Fitting a nanobody to the loops of a cupredoxin domain

A phenylalanine sits beside a leucine on a loop of our target, a cupredoxin domain-containing protein from Sphingomonadaceae. Together they make a greasy patch flanked by charged side chains, and this is where the starting nanobody is modelled to sit. Every structure and outcome here is a computer prediction based on how a model rates the interface, and none has been measured.

Target sequence: MAWSRAIAHVSVAAVLFAVTGEAAGESVSGRQSRTFTIVIDKMAFGSASPDLRVGDAVVWINRDLFRHTATALDKSFDVDLEPGKSARITLTRPGVIAFVCRYHPGMKGKLQVHERR

Starting nanobody: QVQLQESGGGLVQAGGSLRLSCAASGHTGSIYQAGWFRQAPGKEREFVGAIMLSDGGTSYADSVKDRFTISRDNAKNTVYLEMNNLKPEDTAVYYCAARVVVPVGRGPRVSDRYWGQGTQVTVSS

Residues are numbered sequentially along each chain, without an antibody numbering scheme. The greasy pair is the target's Leu65 and Phe66. The nanobody covers it with Gln33 from CDR1, the first of its three binding loops, with Ala50, Met52 and Ser59 from CDR2, and with framework Phe37. Nearby, Arg99 of CDR3 forms salt bridges to the target's Asp41 and Asp64. All substitutions are in the nanobody, and each mutant is compared with the parent, meaning the best design so far.

Gln33→Met + Ala34→Phe + Ala97→Tyr + Arg113→Thr is predicted to be strongly deleterious. In the parent, Gln33 lies against the target's greasy pair and hydrogen bonds to its Asp64 and the backbone of its Leu65. Methionine cannot replace those bonds, and the two alanines that graze Leu65 become bulky rings. Lost bonding and crowding are both plausible causes, but the mutant has no reliable placement on the target, so its contacts are unknown.

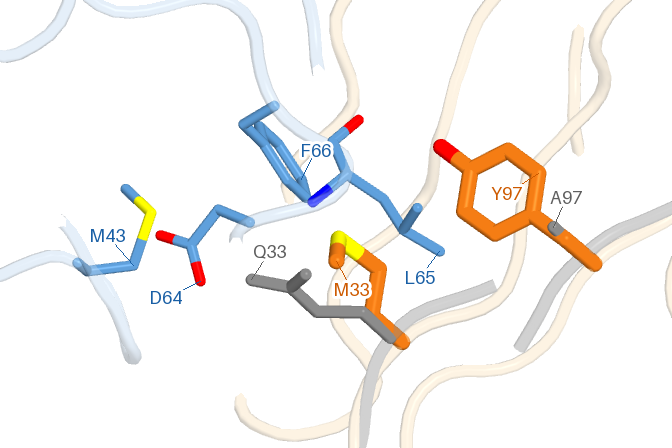
Gln33→Met and Ala97→Tyr overlaid on the parent's pose near target Asp64, Leu65 and Phe66, with old side chains gray, new ones orange and target residues blue. In every panel, a dashed line is a polar contact in that particular model; the text counts only contacts that most of the models share.

With Gln33→Phe + Ile51→Phe, predicted affinity decreases sharply. An aromatic ring might seem a natural partner for the target's Phe66, but at position 33 it replaces the amide that bonds to the target loop. Ile51 in CDR2 only brushes Phe66, so enlarging it may mostly disturb the nanobody itself. No convincing complex emerges to separate these possibilities.

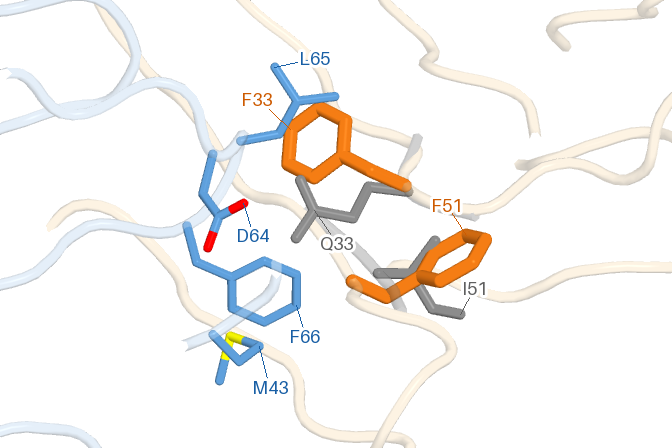
Gln33→Phe and Ile51→Phe laid onto the parent's pose beside target Met43, Asp64, Leu65 and Phe66.

Ile51→Pro + Asp112→Thr is predicted to be very damaging. Proline restricts the backbone and removes an amide hydrogen, which could distort CDR2 between two residues that rest on the target's Phe66. In CDR3, threonine gives up the charge behind Asp112's salt bridge to the target's Arg63. The mutant's position is uncertain, and neither change can be singled out.

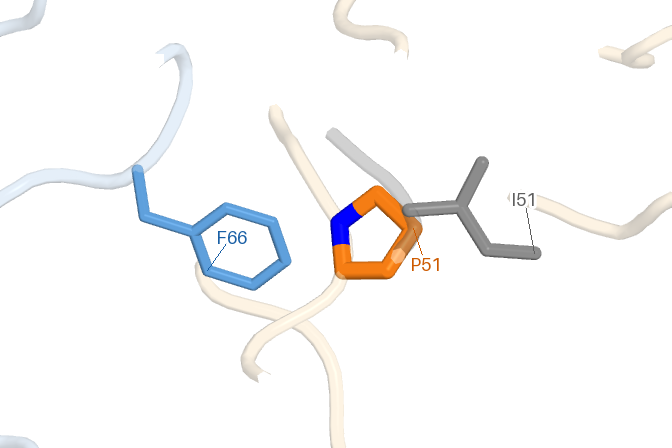
Ile51→Pro superimposed on the parent's pose next to target Phe66.

Predicted affinity falls steeply for Gly35→Leu + Ala97→Lys. Both original residues are tiny and sit just within reach of the target's Leu65. Larger ones may fill the space that this leucine occupies, and lysine also brings a charge to a hydrophobic spot. That reading rests on the parent's structure, since the mutant cannot be placed with confidence.

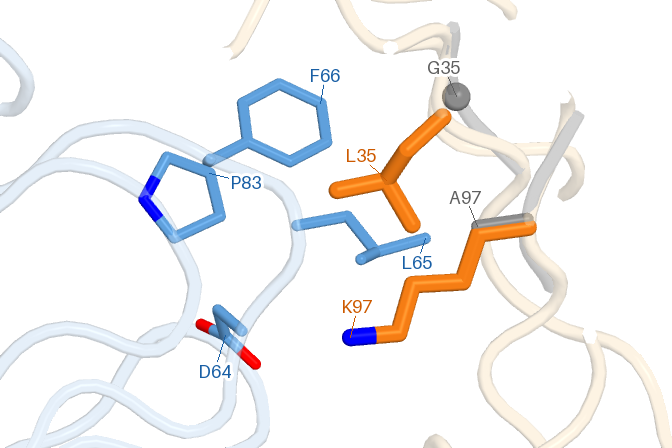
Gly35→Leu and Ala97→Lys overlaid on the parent's pose around target Leu65, Phe66 and Pro83.

The mutant Tyr32→Phe + Gln33→Arg + Ile51→Leu + Arg109→Asn is predicted to be highly deleterious. Phenylalanine lacks the hydroxyl of Tyr32, a CDR1 residue that hydrogen bonds to the target's Asp41. Arginine at 33 could in principle pair with the target's Asp64, but it may be too long for glutamine's place. Arg109 has no lasting target contact to lose, and no dependable complex is found.

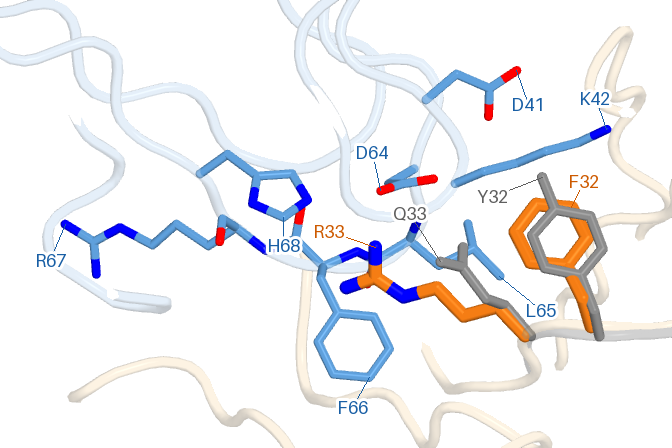
Tyr32→Phe and Gln33→Arg on the parent's pose, with target Asp41, Lys42 and Asp64 through His68.

Gln33→Met + Ala50→Leu brings a large decrease in predicted affinity. The parent's Ala50 already touches the target's Leu65 and Phe66 with just a methyl group, so leucine may push them away. Gln33's amide disappears again too. With no clear binding mode, the result suggests only that a greasy patch does not automatically welcome greasier partners.

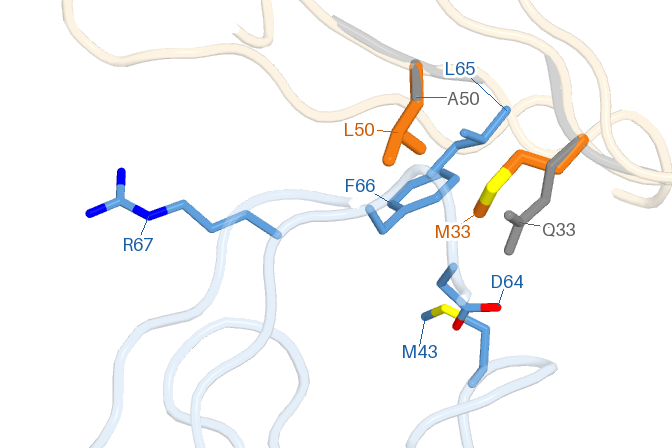
Gln33→Met and Ala50→Leu laid onto the parent's pose near target Asp64, Leu65 and Phe66.

Ala50→Leu + Ala97→Gly + Asp112→Gly + Arg113→Phe is predicted to be severely damaging. Gln33 stays this time, yet the mutant still finds no settled position. Crowding at 50 is again possible. The parent's Asp112 and Arg113 both engage the target's Arg63, by a salt bridge and a backbone hydrogen bond respectively, and replacing them while adding glycines may loosen CDR3.

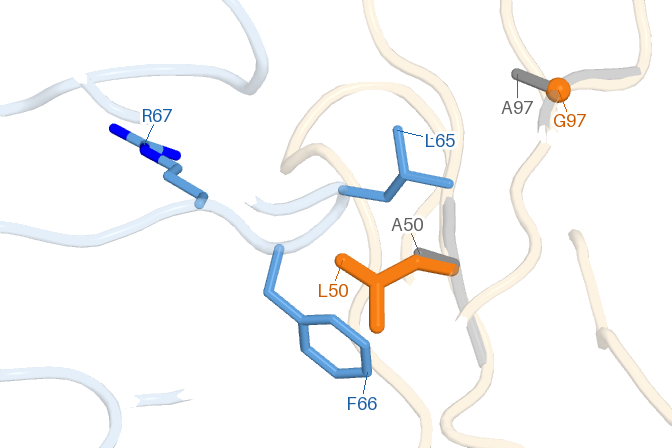
Ala50→Leu and Ala97→Gly superimposed on the parent's pose by target Leu65, Phe66 and Arg67.

For Tyr32→Glu + Ile51→Leu + Met52→Asn + Arg109→Lys, predicted affinity drops a long way. Glutamate puts a negative charge where tyrosine bonded to the target's Asp41, inviting repulsion. Asparagine is shorter and more polar than Met52, which nestles against the target's Met43 and Phe66. Either could hurt, though the modelled complex is too doubtful to tell.

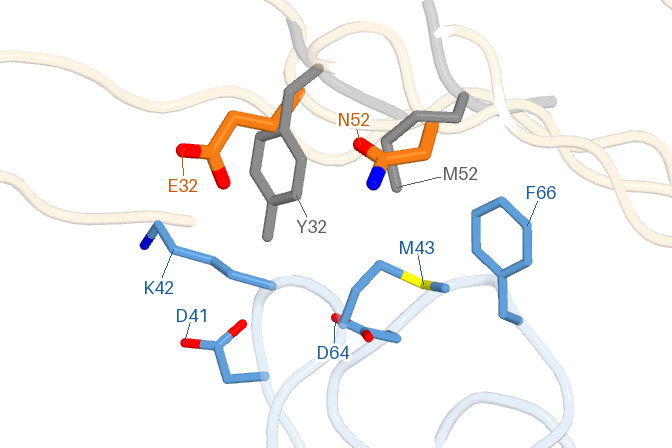
Tyr32→Glu and Met52→Asn with target Asp41, Lys42, Met43 and Phe66.

Ala34→Gly + Met52→Phe + Arg99→Thr + Arg113→Leu is predicted to be strongly deleterious. Besides pairing with the target's Asp41 and Asp64, Arg99 hydrogen bonds to the target backbone at Arg63 and leans on Leu65. Threonine has neither the reach nor the charge for this. It is a likely culprit, but it arrives with three other changes and no trustworthy structure.

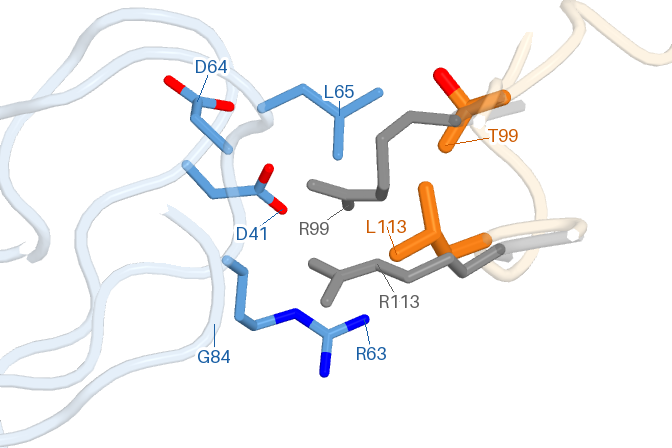
Arg99→Thr and Arg113→Leu overlaid on the parent's pose near target Asp41, Arg63, Asp64 and Leu65.

Combining Gly35→His + Ser59→Arg + Ala97→Gly + Arg109→Lys greatly decreases predicted affinity. Ser59 lies against the target's Phe66, and arginine there adds bulk and positive charge near the target's Arg67. Histidine at 35 may crowd the target's Leu65, as suspected for leucine. The mutant's placement is unresolved, and the starting design remains the parent.

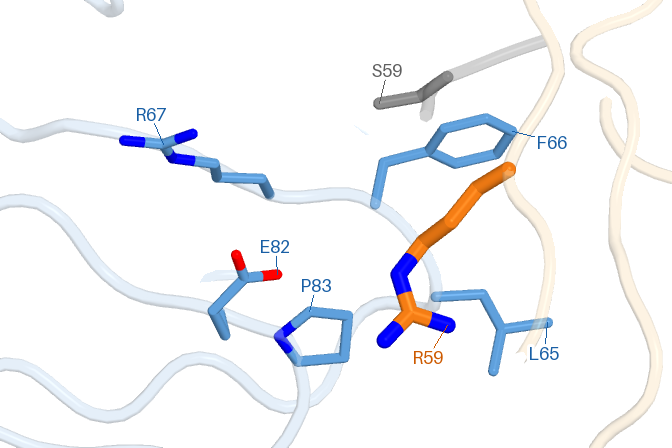
Ser59→Arg with target Leu65, Phe66, Arg67, Glu82 and Pro83.

Met52→Leu + Ser59→Gly is predicted to be strongly beneficial. Leu52 keeps methionine's contacts with the target's Met43 and Phe66, while Gly59 only skims Phe66. Leucine is hydrophobic, unlike asparagine, smaller than phenylalanine and less flexible than methionine, so it may fit more neatly. Glycine may give the target's ring more room. The contacts alone do not explain so large a gain, and both substitutions pass into the new parent.

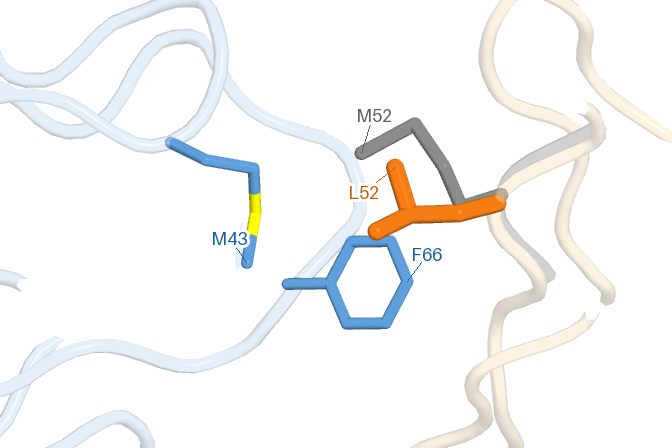
Met52→Leu beside target Met43 and Phe66.

On this background, Gln33→Arg + Ala97→Gly is predicted to be very damaging. The parent's Ala97 now sits against the target's Leu65, and glycine removes its methyl group. Arginine again displaces the glutamine fitted to the target loop. No credible complex results, perhaps because two supports for Leu65 change at once.

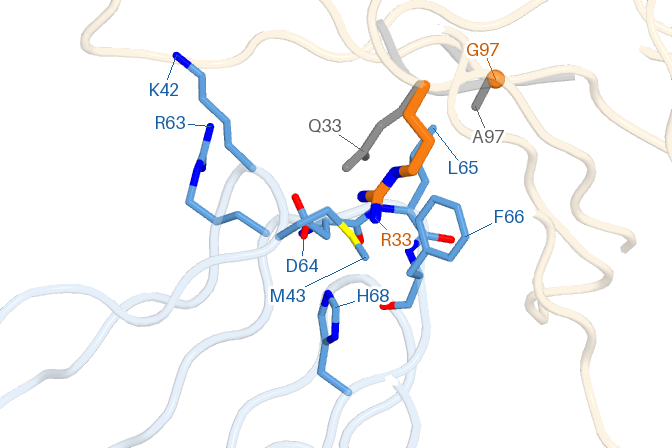
Gln33→Arg and Ala97→Gly laid onto the parent's pose around target Arg63, Asp64, Leu65 and Phe66.

With Asp112→Asn + Arg113→Gln, predicted affinity increases. These CDR3 positions give up their salt bridge and backbone hydrogen bond to the target's Arg63, but Arg113's positive charge also leaves that arginine's vicinity. The nanobody's Ser111 gains hydrogen bonds to the target's Asp41 and Lys42, while its Arg99 settles against Arg63 without the earlier charge conflict and loses the bridge to Asp64. Reduced repulsion and new bonds may outweigh the losses. This mutant becomes the parent.

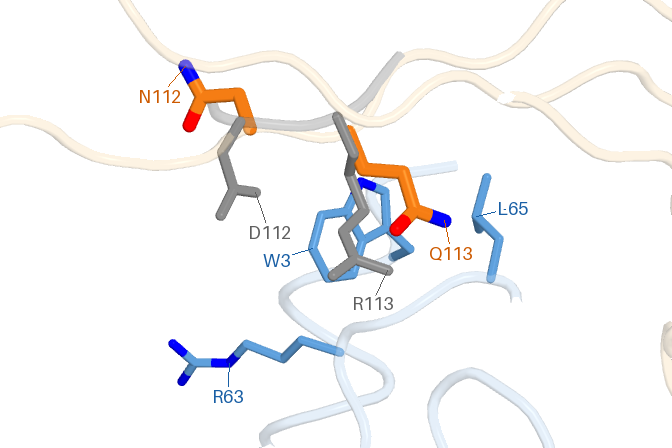
Asp112→Asn and Arg113→Gln near target Trp3, Arg63 and Leu65, with the old nanobody laid onto the new pose.

Leu52→Met + Gln113→Arg, which restores two starting residues, is predicted to be highly deleterious. Met52 touches the same target residues as leucine. Arg113 regains its bond to the target's Arg63 backbone and Arg99 its bridge to the target's Asp64, but Ser111 loses its new hydrogen bonds. The result argues for leucine at 52, a neutral residue at 113, or both, and the parent keeps them.

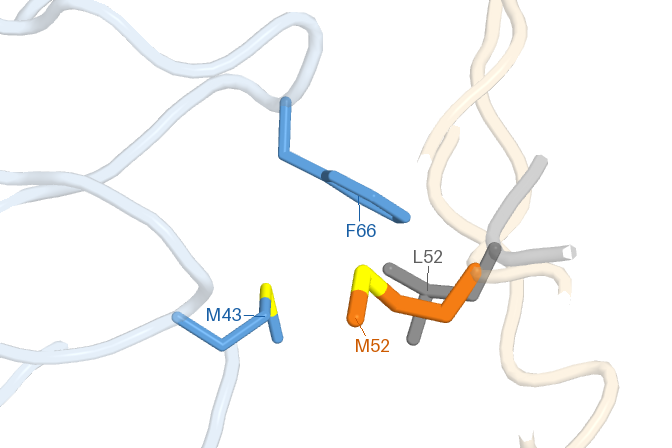
Leu52→Met beside target Met43 and Phe66.

Tyr32→Leu + Thr58→Leu lowers predicted affinity sharply. Tyr32 bonds to the target's Asp41 and lies along its Lys42, whereas leucine makes no such bond and hardly reaches the lysine. Position 58 in CDR2 just grazes the target's Phe66 either way. Losing tyrosine's broad, polar-tipped ring seems the likelier cause, and new contacts, including the nanobody's Val101 on Lys42, do not compensate.

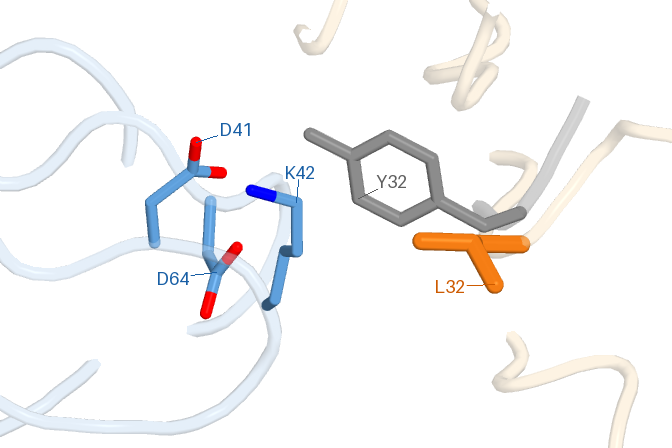
Tyr32→Leu with target Asp41, Lys42 and Asp64.

Leu53→Met + Val102→Ile + Arg106→Gly + Gln113→Pro is predicted to be advantageous. Only position 113 touches the target consistently, with proline resting on the Leu65 that glutamine merely brushed. Elsewhere, framework Phe47 gains contact with the target's Arg67 and Glu82, and Arg99 recovers its bridge to Asp64, while the nanobody's Tyr32 and Ser111 lose their bonds to Asp41. Proline may add hydrophobic contact and stiffen CDR3, though the other changes could contribute. All four carry forward.

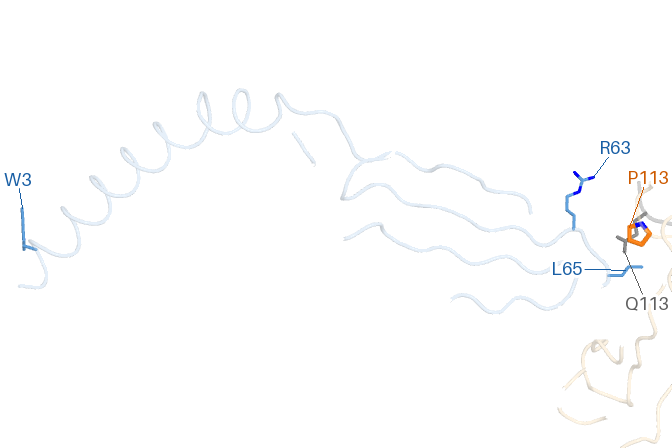
Gln113→Pro near target Trp3, Arg63 and Leu65.

For Ala50→Arg + Ile51→Thr + Leu52→Phe + Pro113→Gln, predicted affinity decreases greatly. The parent's Ala50 and Leu52 both meet the target's Phe66, and larger residues probably crowd it. Glutamine also removes the proline ring that lies on the target's Leu65. The mutant has no well-defined position on the target, and the parent stands.

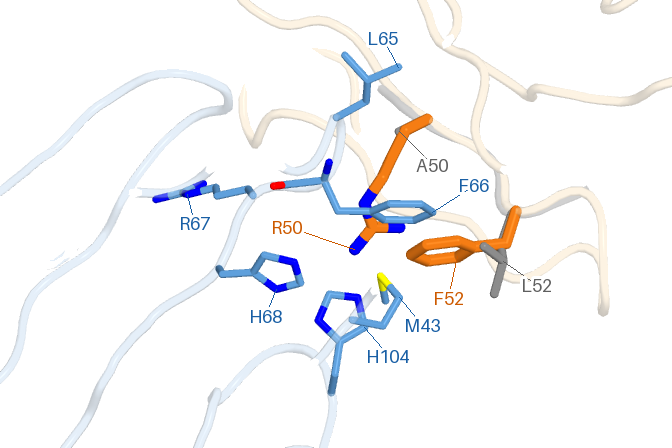
Ala50→Arg and Leu52→Phe overlaid on the parent's pose near target Met43, Leu65, Phe66 and Arg67.

The best design overall is therefore the starting nanobody with Met52→Leu + Leu53→Met + Ser59→Gly + Val102→Ile + Arg106→Gly + Asp112→Asn + Arg113→Pro. Its predicted affinity is far higher than at the start, and its interface is modelled with confidence.

Final nanobody: QVQLQESGGGLVQAGGSLRLSCAASGHTGSIYQAGWFRQAPGKEREFVGAILMSDGGTGYADSVKDRFTISRDNAKNTVYLEMNNLKPEDTAVYYCAARVVIPVGGGPRVSNPYWGQGTQVTVSS

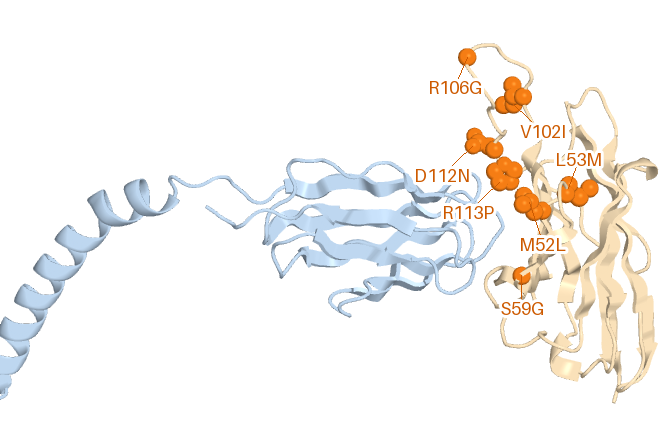
The final complex, with the target pale blue, the nanobody pale orange and side chains that differ from the start as orange spheres.

The predictions favor a binder that surrounds the target's Leu65 and Phe66 closely while leaving them room. On the nanobody, Phe37, Ala97 and Pro113 meet the leucine, and Ala50 and a medium-sized hydrophobic Leu52 meet the phenylalanine, with glycines at 35 and 59. Polar contacts frame this core. Gln33 bonds to the target's Leu65 backbone, Arg99 pairs with its Asp41 and Asp64, and Tyr32 lies on its Lys42 and bonds to that residue's backbone. Framework Phe47 and Asp62 engage the target's Arg67, although they, like Phe37, are never varied.

The predictions disfavor mutants that add bulk at nanobody positions 35, 50 or 97, replace Tyr32, Gln33 or Arg99, or put a polar or aromatic residue at 52. Because substitutions always come in groups, these are patterns and do not establish any single effect. Near the target's Arg63, the favored designs have neutral residues at 112 and 113, even at the cost of a salt bridge.